# Fitting a nanobody to a FeoA-like domain

How can a protein loop grip a site that mixes exposed backbone, nonpolar patches and opposite charges? Polar groups need partners to replace the water they give up, while nonpolar surfaces need side chains of matching shape. Our target, a ferrous iron transporter FeoA-like domain-containing protein from Ignavibacteriota, poses both problems where a strand edge meets neighbouring helices.

Target sequence: MCNLTDFKKGSKVRIADISAGYGAKRNLMNIGLSVGDIIEIKRISSLRGPIIVLYENTEIAIGHGLAQKILAEGI

Starting nanobody, our binder: QVQLVESGGGLVQAGGSLRLSCAASGFTISSADNHWYRQAPGKEREWVAAIEGGGGETHYADSVKGRFTISRDNAKNTVYLQMNSLKPEDTAVYYCNVIDWLSYDIGLVYWGQGTQVTVSS

Here is the predicted structure of the unmutated complex.
């Protein structure tokens, strides 16, 4: 199990855990993203830039710090 | 409803200039990260330029440094790409891309429909 910054472009992953604070978890849930969801890594910017993921036809930017707090497993 | 509408593309001779516009509606661009990408036929979409939200720091791909300038007009909710000294290699569909940052390092990503730029020799 790795965090989102550990996967390469094109990987499909299932979210396993979100260790972020309450506010970040709430905002993720408000856009429909939660533990158990499957996402595709679309773009990894520069070394410490945001991770762009695709979830149900919507592209979402996840800042590097938050991405380190989201654990996922490759599928 | 968020929309990004690119305009200003067209046919121009090598050495000429064009200014692209990306007009945004449905959100405020002043705090967003704005990018230009381009895609030539048969090639992958490549990054061209960025202007960061807030302070407006700019970044450019090496292939366009010194020739292209990205800017933002917050009152018009519009991002521009000034393209000078155009070369046939700059021929592509140019796309506006926006990361609209919410709170807590979460952003929504939007793309425009693209505007064609053709540079003839």
């Amino acid at each position: 199990m790795c965090n989102l910054t550990d996967f390469k472009k094109g990987s499909k992953v299932r979210i396993a855990d979100i260790s972020a604070g309450y506010g970040a978890k709430r905002n993720l849930m408000n856009i429909g993203l939660s533990v158990g969801d499957i996402i595709e890594i679309k773009r990894i910017s520069s070394l410490r830039g945001p991770i762009i993921v695709l979830y149900e036809n919507t592209e979402i930017a996840i800042g590097h710090g938050l991405a380190q707090k989201i654990l996922a497993e490759g599928i | 409803q968020v929309q990004l509408v690119e305009s200003g593309g067209g046919l121009v001779q090598a050495g000429g200039s064009l200014r692209l516009s990306c007009a945004a509606s449905g959100f405020t661009i002043s705090s967003a990260d704005n990018h230009w990408y381009r895609q030539a036929p048969g090639k992958e979409r490549e990054w061209v330029a960025a202007i960061e939200g807030g302070g407006g720091e700019t970044h450019y791909a090496d292939s366009v440094k010194g020739r292209f300038t990205i800017s933002r007009d917050n009152a018009k909710n519009t991002v521009y790409l000034q393209m000078n000294s155009l070369k046939p290699e700059d021929t592509a569909v140019y796309y506006c891309n926006v990361i609209d940052w919410l709170s807590y390092d979460i952003g929504l990503v939007y793309w425009g429909q693209g505007t064609q730029v053709t540079v003839s020799s």

All structures and binding outcomes here are computed, not measured. Residues are numbered sequentially along each chain, without an antibody numbering scheme.

At the start, the binder's third complementarity-determining loop, CDR3, makes most of the contacts. Its D105, G107 and V109 pair backbone to backbone with the target's G63, A61 and E59, respectively. Each variant mutates the current lead, initially this nanobody, and is compared with it.

## The CDR3 tip and the helices

Does combining N34T and D105E cost us anything in binding to the target?

Prediction: No, it gains binding.

In CDR3, D105 packs against the target's G63 and L66. E105 keeps the backbone pairing with G63, packs against G65 and L66, and adds hydrogen bonds to their backbone. Glutamate's extra carbon plausibly lets the carboxylate reach amides near the start of that helix. CDR1 position 34 has no lasting target contact either way, though it may contribute indirectly. Both mutations enter the current lead.

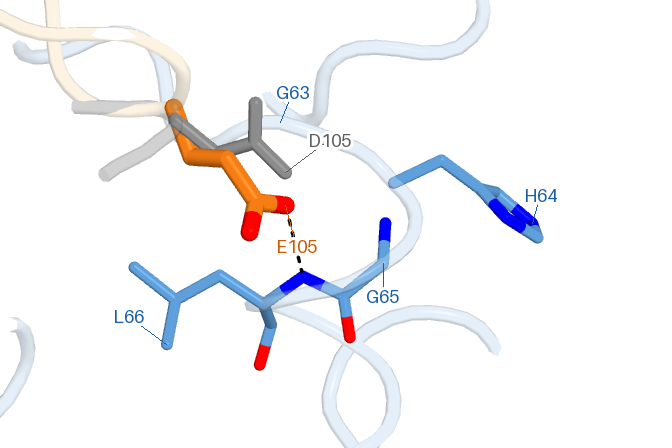
D105E beside the target's G63, H64, G65 and L66, with the old side chain gray, the new one orange and target residues blue. Here and below, any dashes link polar atoms that lie close in one sampled model; the text follows the consensus of the predictions, so the two can differ.

Does the S103A and G107A variant gain or lose affinity?

Prediction: It loses a great deal of affinity.

The lead's S103 only grazes the target's N27, while G107 pairs with A61. The variant has no reliable pose, so its contacts are unknown. Even a methyl group could crowd the strand pairing at 107, but the lost serine hydroxyl may matter too.

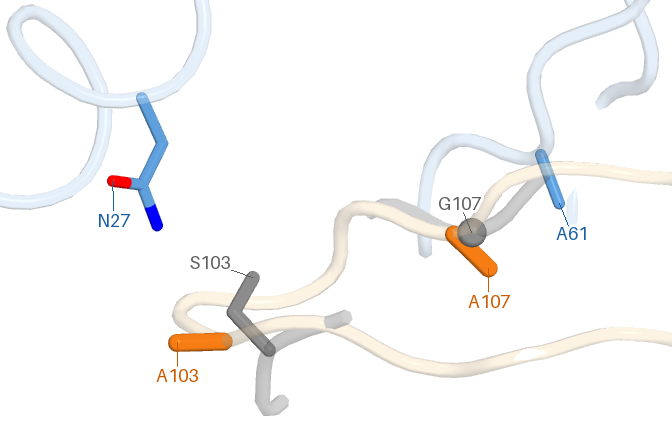
G107A and S103A with the target's N27 and A61.

## The surface around P50 and I52

Briefly: I99L with W101E, and binding?

Prediction: The pair impairs it severely.

Both original CDR3 residues lie against the target's A61, and W101 also covers P50. The variant cannot be placed with confidence. Leucine only shifts a branch, whereas glutamate replaces a broad ring with a charge poorly suited to nonpolar surface, making W101E the likelier cause.

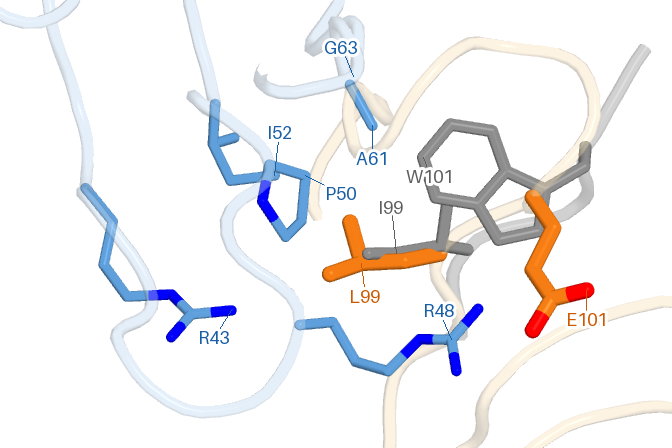
I99L and W101E laid onto the earlier design's pose, near the target's R43, P50, I52 and A61.

What do N97R and S103D do to affinity?

Prediction: They lower it.

At the base of CDR3, N97 brushes the target's R43, while R97 brushes I52 instead. D103 turns a faint contact with the target's N27 into a hydrogen bond. That bond may not repay the cost of stripping water from a carboxylate, or of placing another arginine near R43.

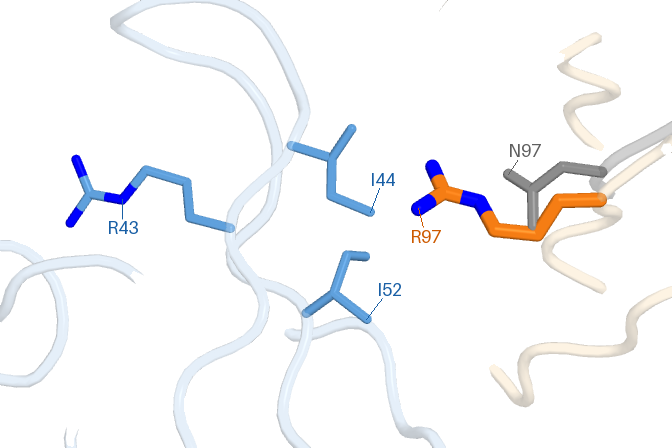
N97R with the target's R43, I44 and I52.

Do A50V and W101Y cost us any binding?

Prediction: Yes, much of it is lost.

Where W101 rests on the target's P50 and A61, Y101 only skims P50. The smaller ring seems unable to span the patch. CDR2 position 50 makes no steady target contact before or after, although valine could disturb the nanobody itself.

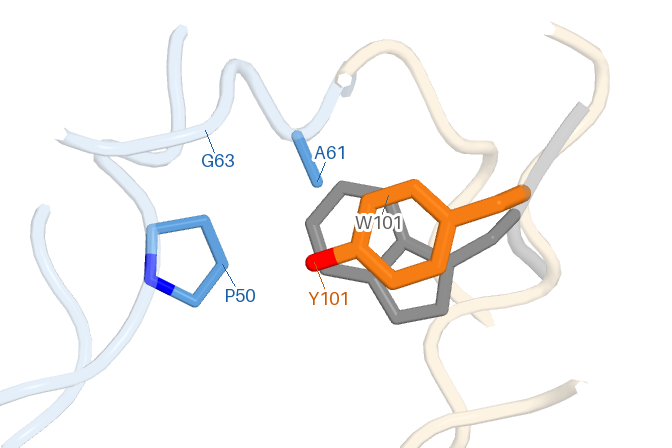
W101Y with the target's P50, A61 and G63.

## The strand edge and its flanks

Is affinity gained or lost with N97P, S103V and L108I?

Prediction: It is lost, by a wide margin.

The original CDR3 residues make only light contacts: N97 with the target's R43, S103 with N27, and L108 with T58 through I60. Yet the variant finds no dependable pose. Proline removes a backbone donor and may distort the loop's base, while the other mutations add branching close to the backbone.

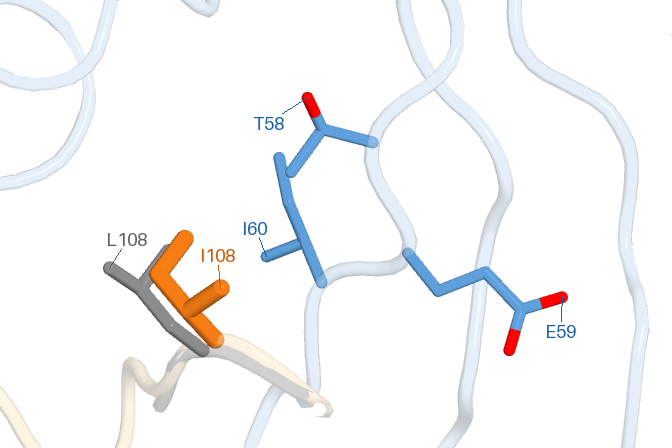
L108I with the target's T58, E59 and I60.

In short, how do A50F and V109T affect binding?

Prediction: They impair it greatly.

V109 packs on the target's I52, E59, I60 and A61. T109 gives up I60 and A61 but keeps the backbone pairing and adds hydrogen bonds to E59. The binder's S103 also gains a hydrogen bond to N27. These contacts hardly explain such a drop. F50 has no steady target contact, but its bulk might shift the binder's loops.

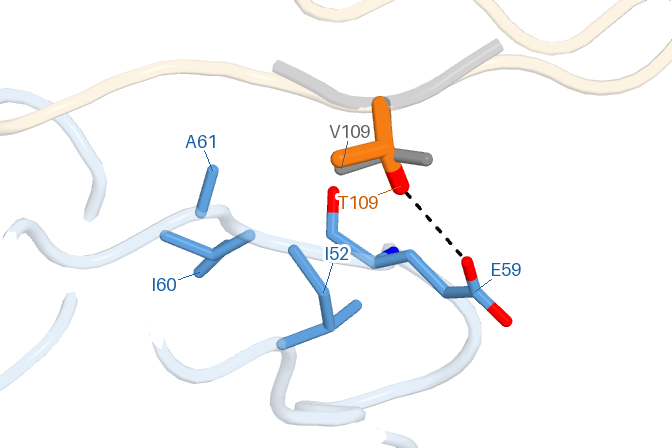
V109T with the target's I52, E59, I60 and A61.

What happens to affinity with E105V, G107F and V109L?

Prediction: It falls sharply.

These are the binder positions paired with the target's G63, A61 and E59, and no convincing pose survives. Valine cannot make glutamate's side-chain hydrogen bonds, phenylalanine demands room that glycine never needs, and leucine changes the fit against I52. Any of them could contribute.

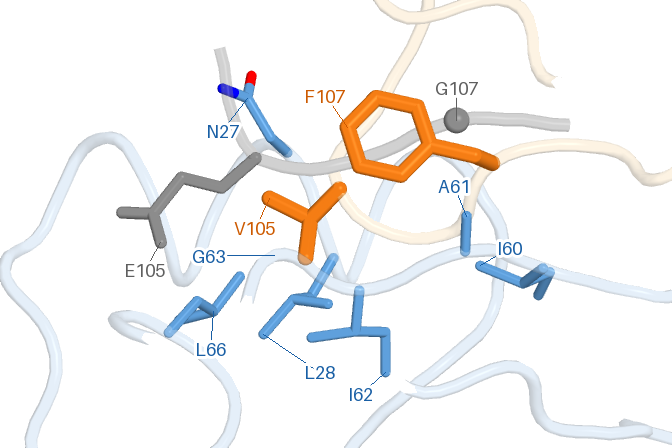
E105V and G107F laid onto the earlier design's pose, near the target's N27, L28, A61, G63 and L66.

Is there a binding cost to H59D, E105K and G107M?

Prediction: Yes, a heavy one.

The binder's H59, in CDR2, has no steady target contact to lose. Lysine at 105, however, cannot accept hydrogen bonds from the target's G65 and L66 backbone, and methionine adds bulk opposite A61. The pose is again uncertain, so both explanations remain inferences.

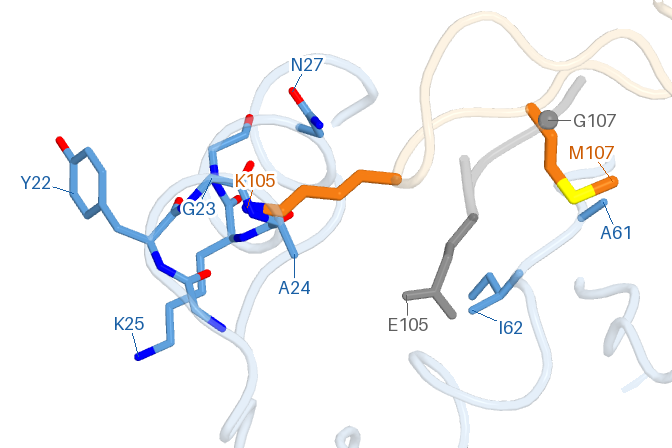
E105K and G107M laid onto the earlier design's pose, near the target's G21 through N27, A61 and I62.

## The region around R43 and E59

Does the variant with H59S, N97Y and W101N gain or lose affinity?

Prediction: It loses affinity substantially.

N101 holds none of tryptophan's packing on the target's P50 and A61. Y97 trades a glancing contact with R43 for equally faint ones with I52 and E59, and binder position 59 still makes no lasting contact. Uncovering the nonpolar patch is a likely cause.

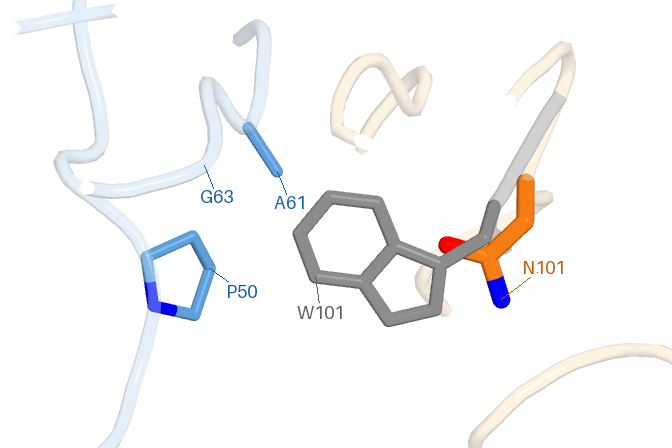
W101N with the target's P50, A61 and G63.

Briefly: S31T, D100V and V109S, and binding?

Prediction: Together they improve it.

S109 drops valine's packing on the target's I60 and A61, keeps that on I52 and E59, and adds a hydrogen bond to E59 alongside the backbone pairing. The binder's framework E44 gains a salt bridge with the target's K9. Positions 31 in CDR1 and 100 in CDR3 have no steady target contact, though they may influence loop shape. Threonine offers a similar hydroxyl at 109 in a variant that fares badly, so serine cannot take sole credit. All three mutations join the current lead.

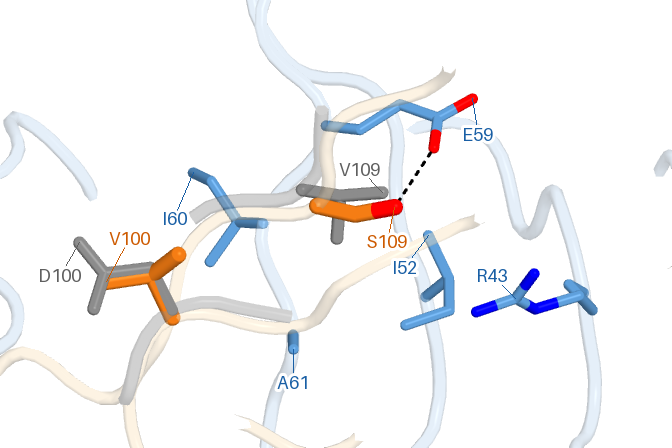
V109S and D100V with the target's R43, I52, E59, I60 and A61.

What do N97L and L108A do to affinity?

Prediction: They lower it greatly.

In this lead, N97 hydrogen-bonds to the target's R43, whereas L97 merely brushes I52. A108 retains only a trace of leucine's light contact along the target strand, at E59. The binder's Y37 loses its hydrogen bond to R43, S109 loses its backbone pairing and packing with E59, and the binder's R45 approaches the like-charged R43. New packing of I99 on the target's P50 apparently cannot offset this wider disruption.

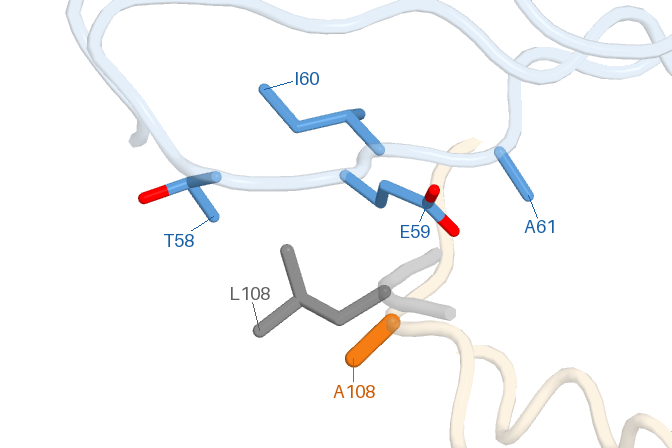
L108A with the target's T58 through A61.

## The helical patch and the supporting loops

Do I106T and G107N cost us anything in binding?

Prediction: Yes, the loss is large.

The lead's I106 nestles against the target's N27, L28 and L66. Threonine brings a hydroxyl to this largely nonpolar spot, while asparagine adds a side chain opposite A61. As with every other variant replacing G107, no trustworthy pose emerges.

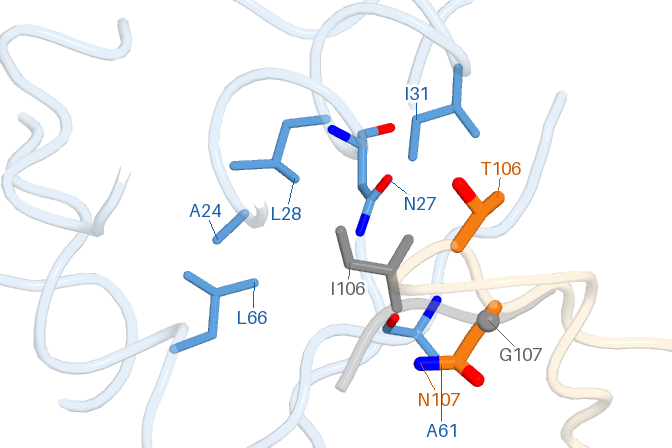
I106T and G107N laid onto the earlier design's pose, near the target's N27, L28, A61 and L66.

Do I29V and E57Y bring a gain or a loss of affinity?

Prediction: Neither; affinity is about the same.

These binder positions, in CDR1 and CDR2, form no persistent target contact before or after, which fits the outcome. The current lead stays as it is.

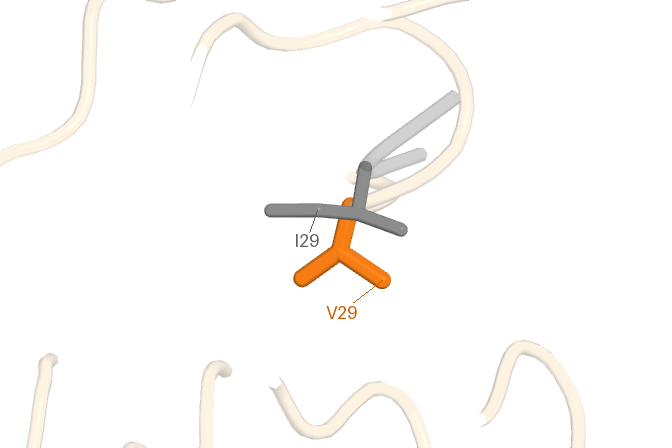
I29V, with no target residue close enough to be drawn.

In brief, what is the effect of I106V and S109R on binding?

Prediction: They impair it.

V106 keeps the target's N27 and L28 but exchanges L66 for I31. R109 preserves the backbone pairing and forms a salt bridge with E59, yet also sits near the positive R43. The binder's S103 and L108 gain packing on N27 and I60, respectively. Repulsion and the lost L66 contact may outweigh these gains.

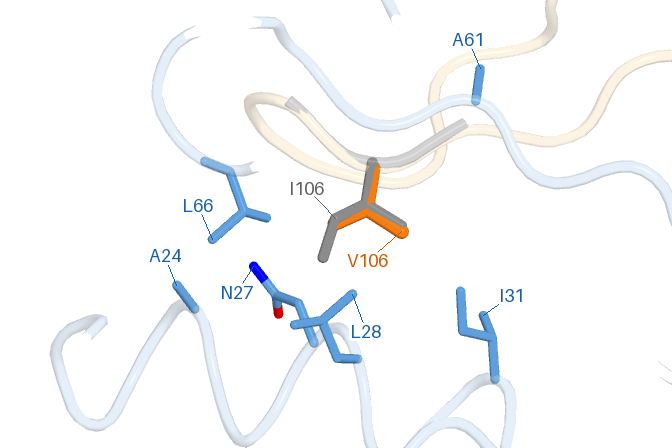
I106V with the target's A24, N27, L28, I31, A61 and L66.

What do L102W, E105Y and L108K do to affinity?

Prediction: They reduce it steeply.

Several contacts grow: W102 packs on the target's I31 and K108 on T58, where the leucines only brush, while W101 gains G63 and W111 gains R43. Y105 lies against A24 and L66 and still pairs with G63, but loses the hydrogen bonds to the G65 and L66 backbone. The E44 salt bridge to the target's K9 and I106's packing on N27 also vanish. Extra packing seems a poor substitute for these interactions.

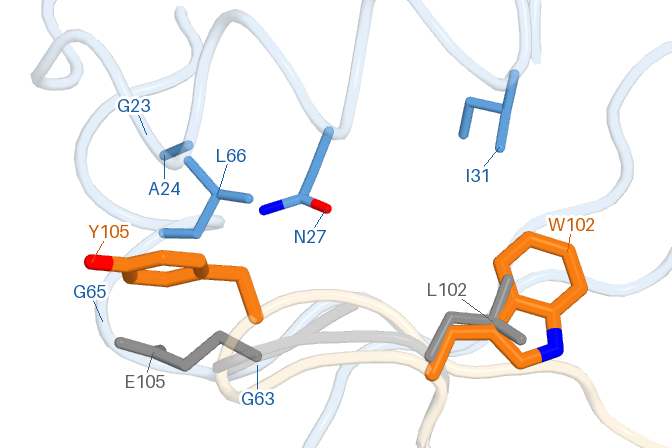
E105Y and L102W near the target's A24, N27, I31, G63, G65 and L66.

## The whole interface

The best design carries S31T, N34T, D100V, D105E and V109S. It has a confidently modelled interface and far better predicted binding than the starting nanobody.

Final sequence: QVQLVESGGGLVQAGGSLRLSCAASGFTISTADTHWYRQAPGKEREWVAAIEGGGGETHYADSVKGRFTISRDNAKNTVYLQMNSLKPEDTAVYYCNVIVWLSYEIGLSYWGQGTQVTVSS

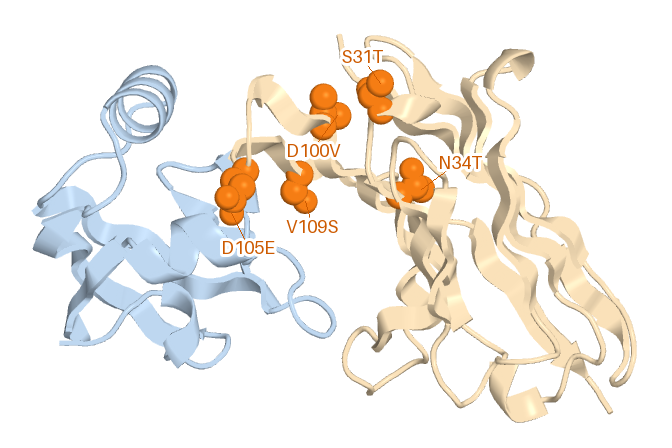
The final complex, with the target pale blue, the binder pale orange and side chains that differ from the start as orange spheres.

Because mutations are always tested in groups, individual preferences are inferred. The predictions favor a CDR3 paired with the target's E59, A61 and G63. Along that strand, they favor glycine at binder position 107 and glutamate at 105, reaching the target's G65 and L66 backbone. Serine at 109 suits E59, at least alongside T31 and V100.

On the flanks, they favor a broad tryptophan at 101 over the target's P50 and A61, isoleucine at 99 against I52 and A61, and isoleucine at 106 against N27, L28 and L66. Polar partners complete the fit: the binder's Y37 and N97 for R43, W111 for E59, S103 for N27, and E44 for K9.

The predictions argue against any side chain at 107, a smaller residue at 101 or 106, removal of the carboxylate at 105, and positive charge near the target's R43. Enlarging the binder's A50 also looks risky, even though it makes no steady contact with the target.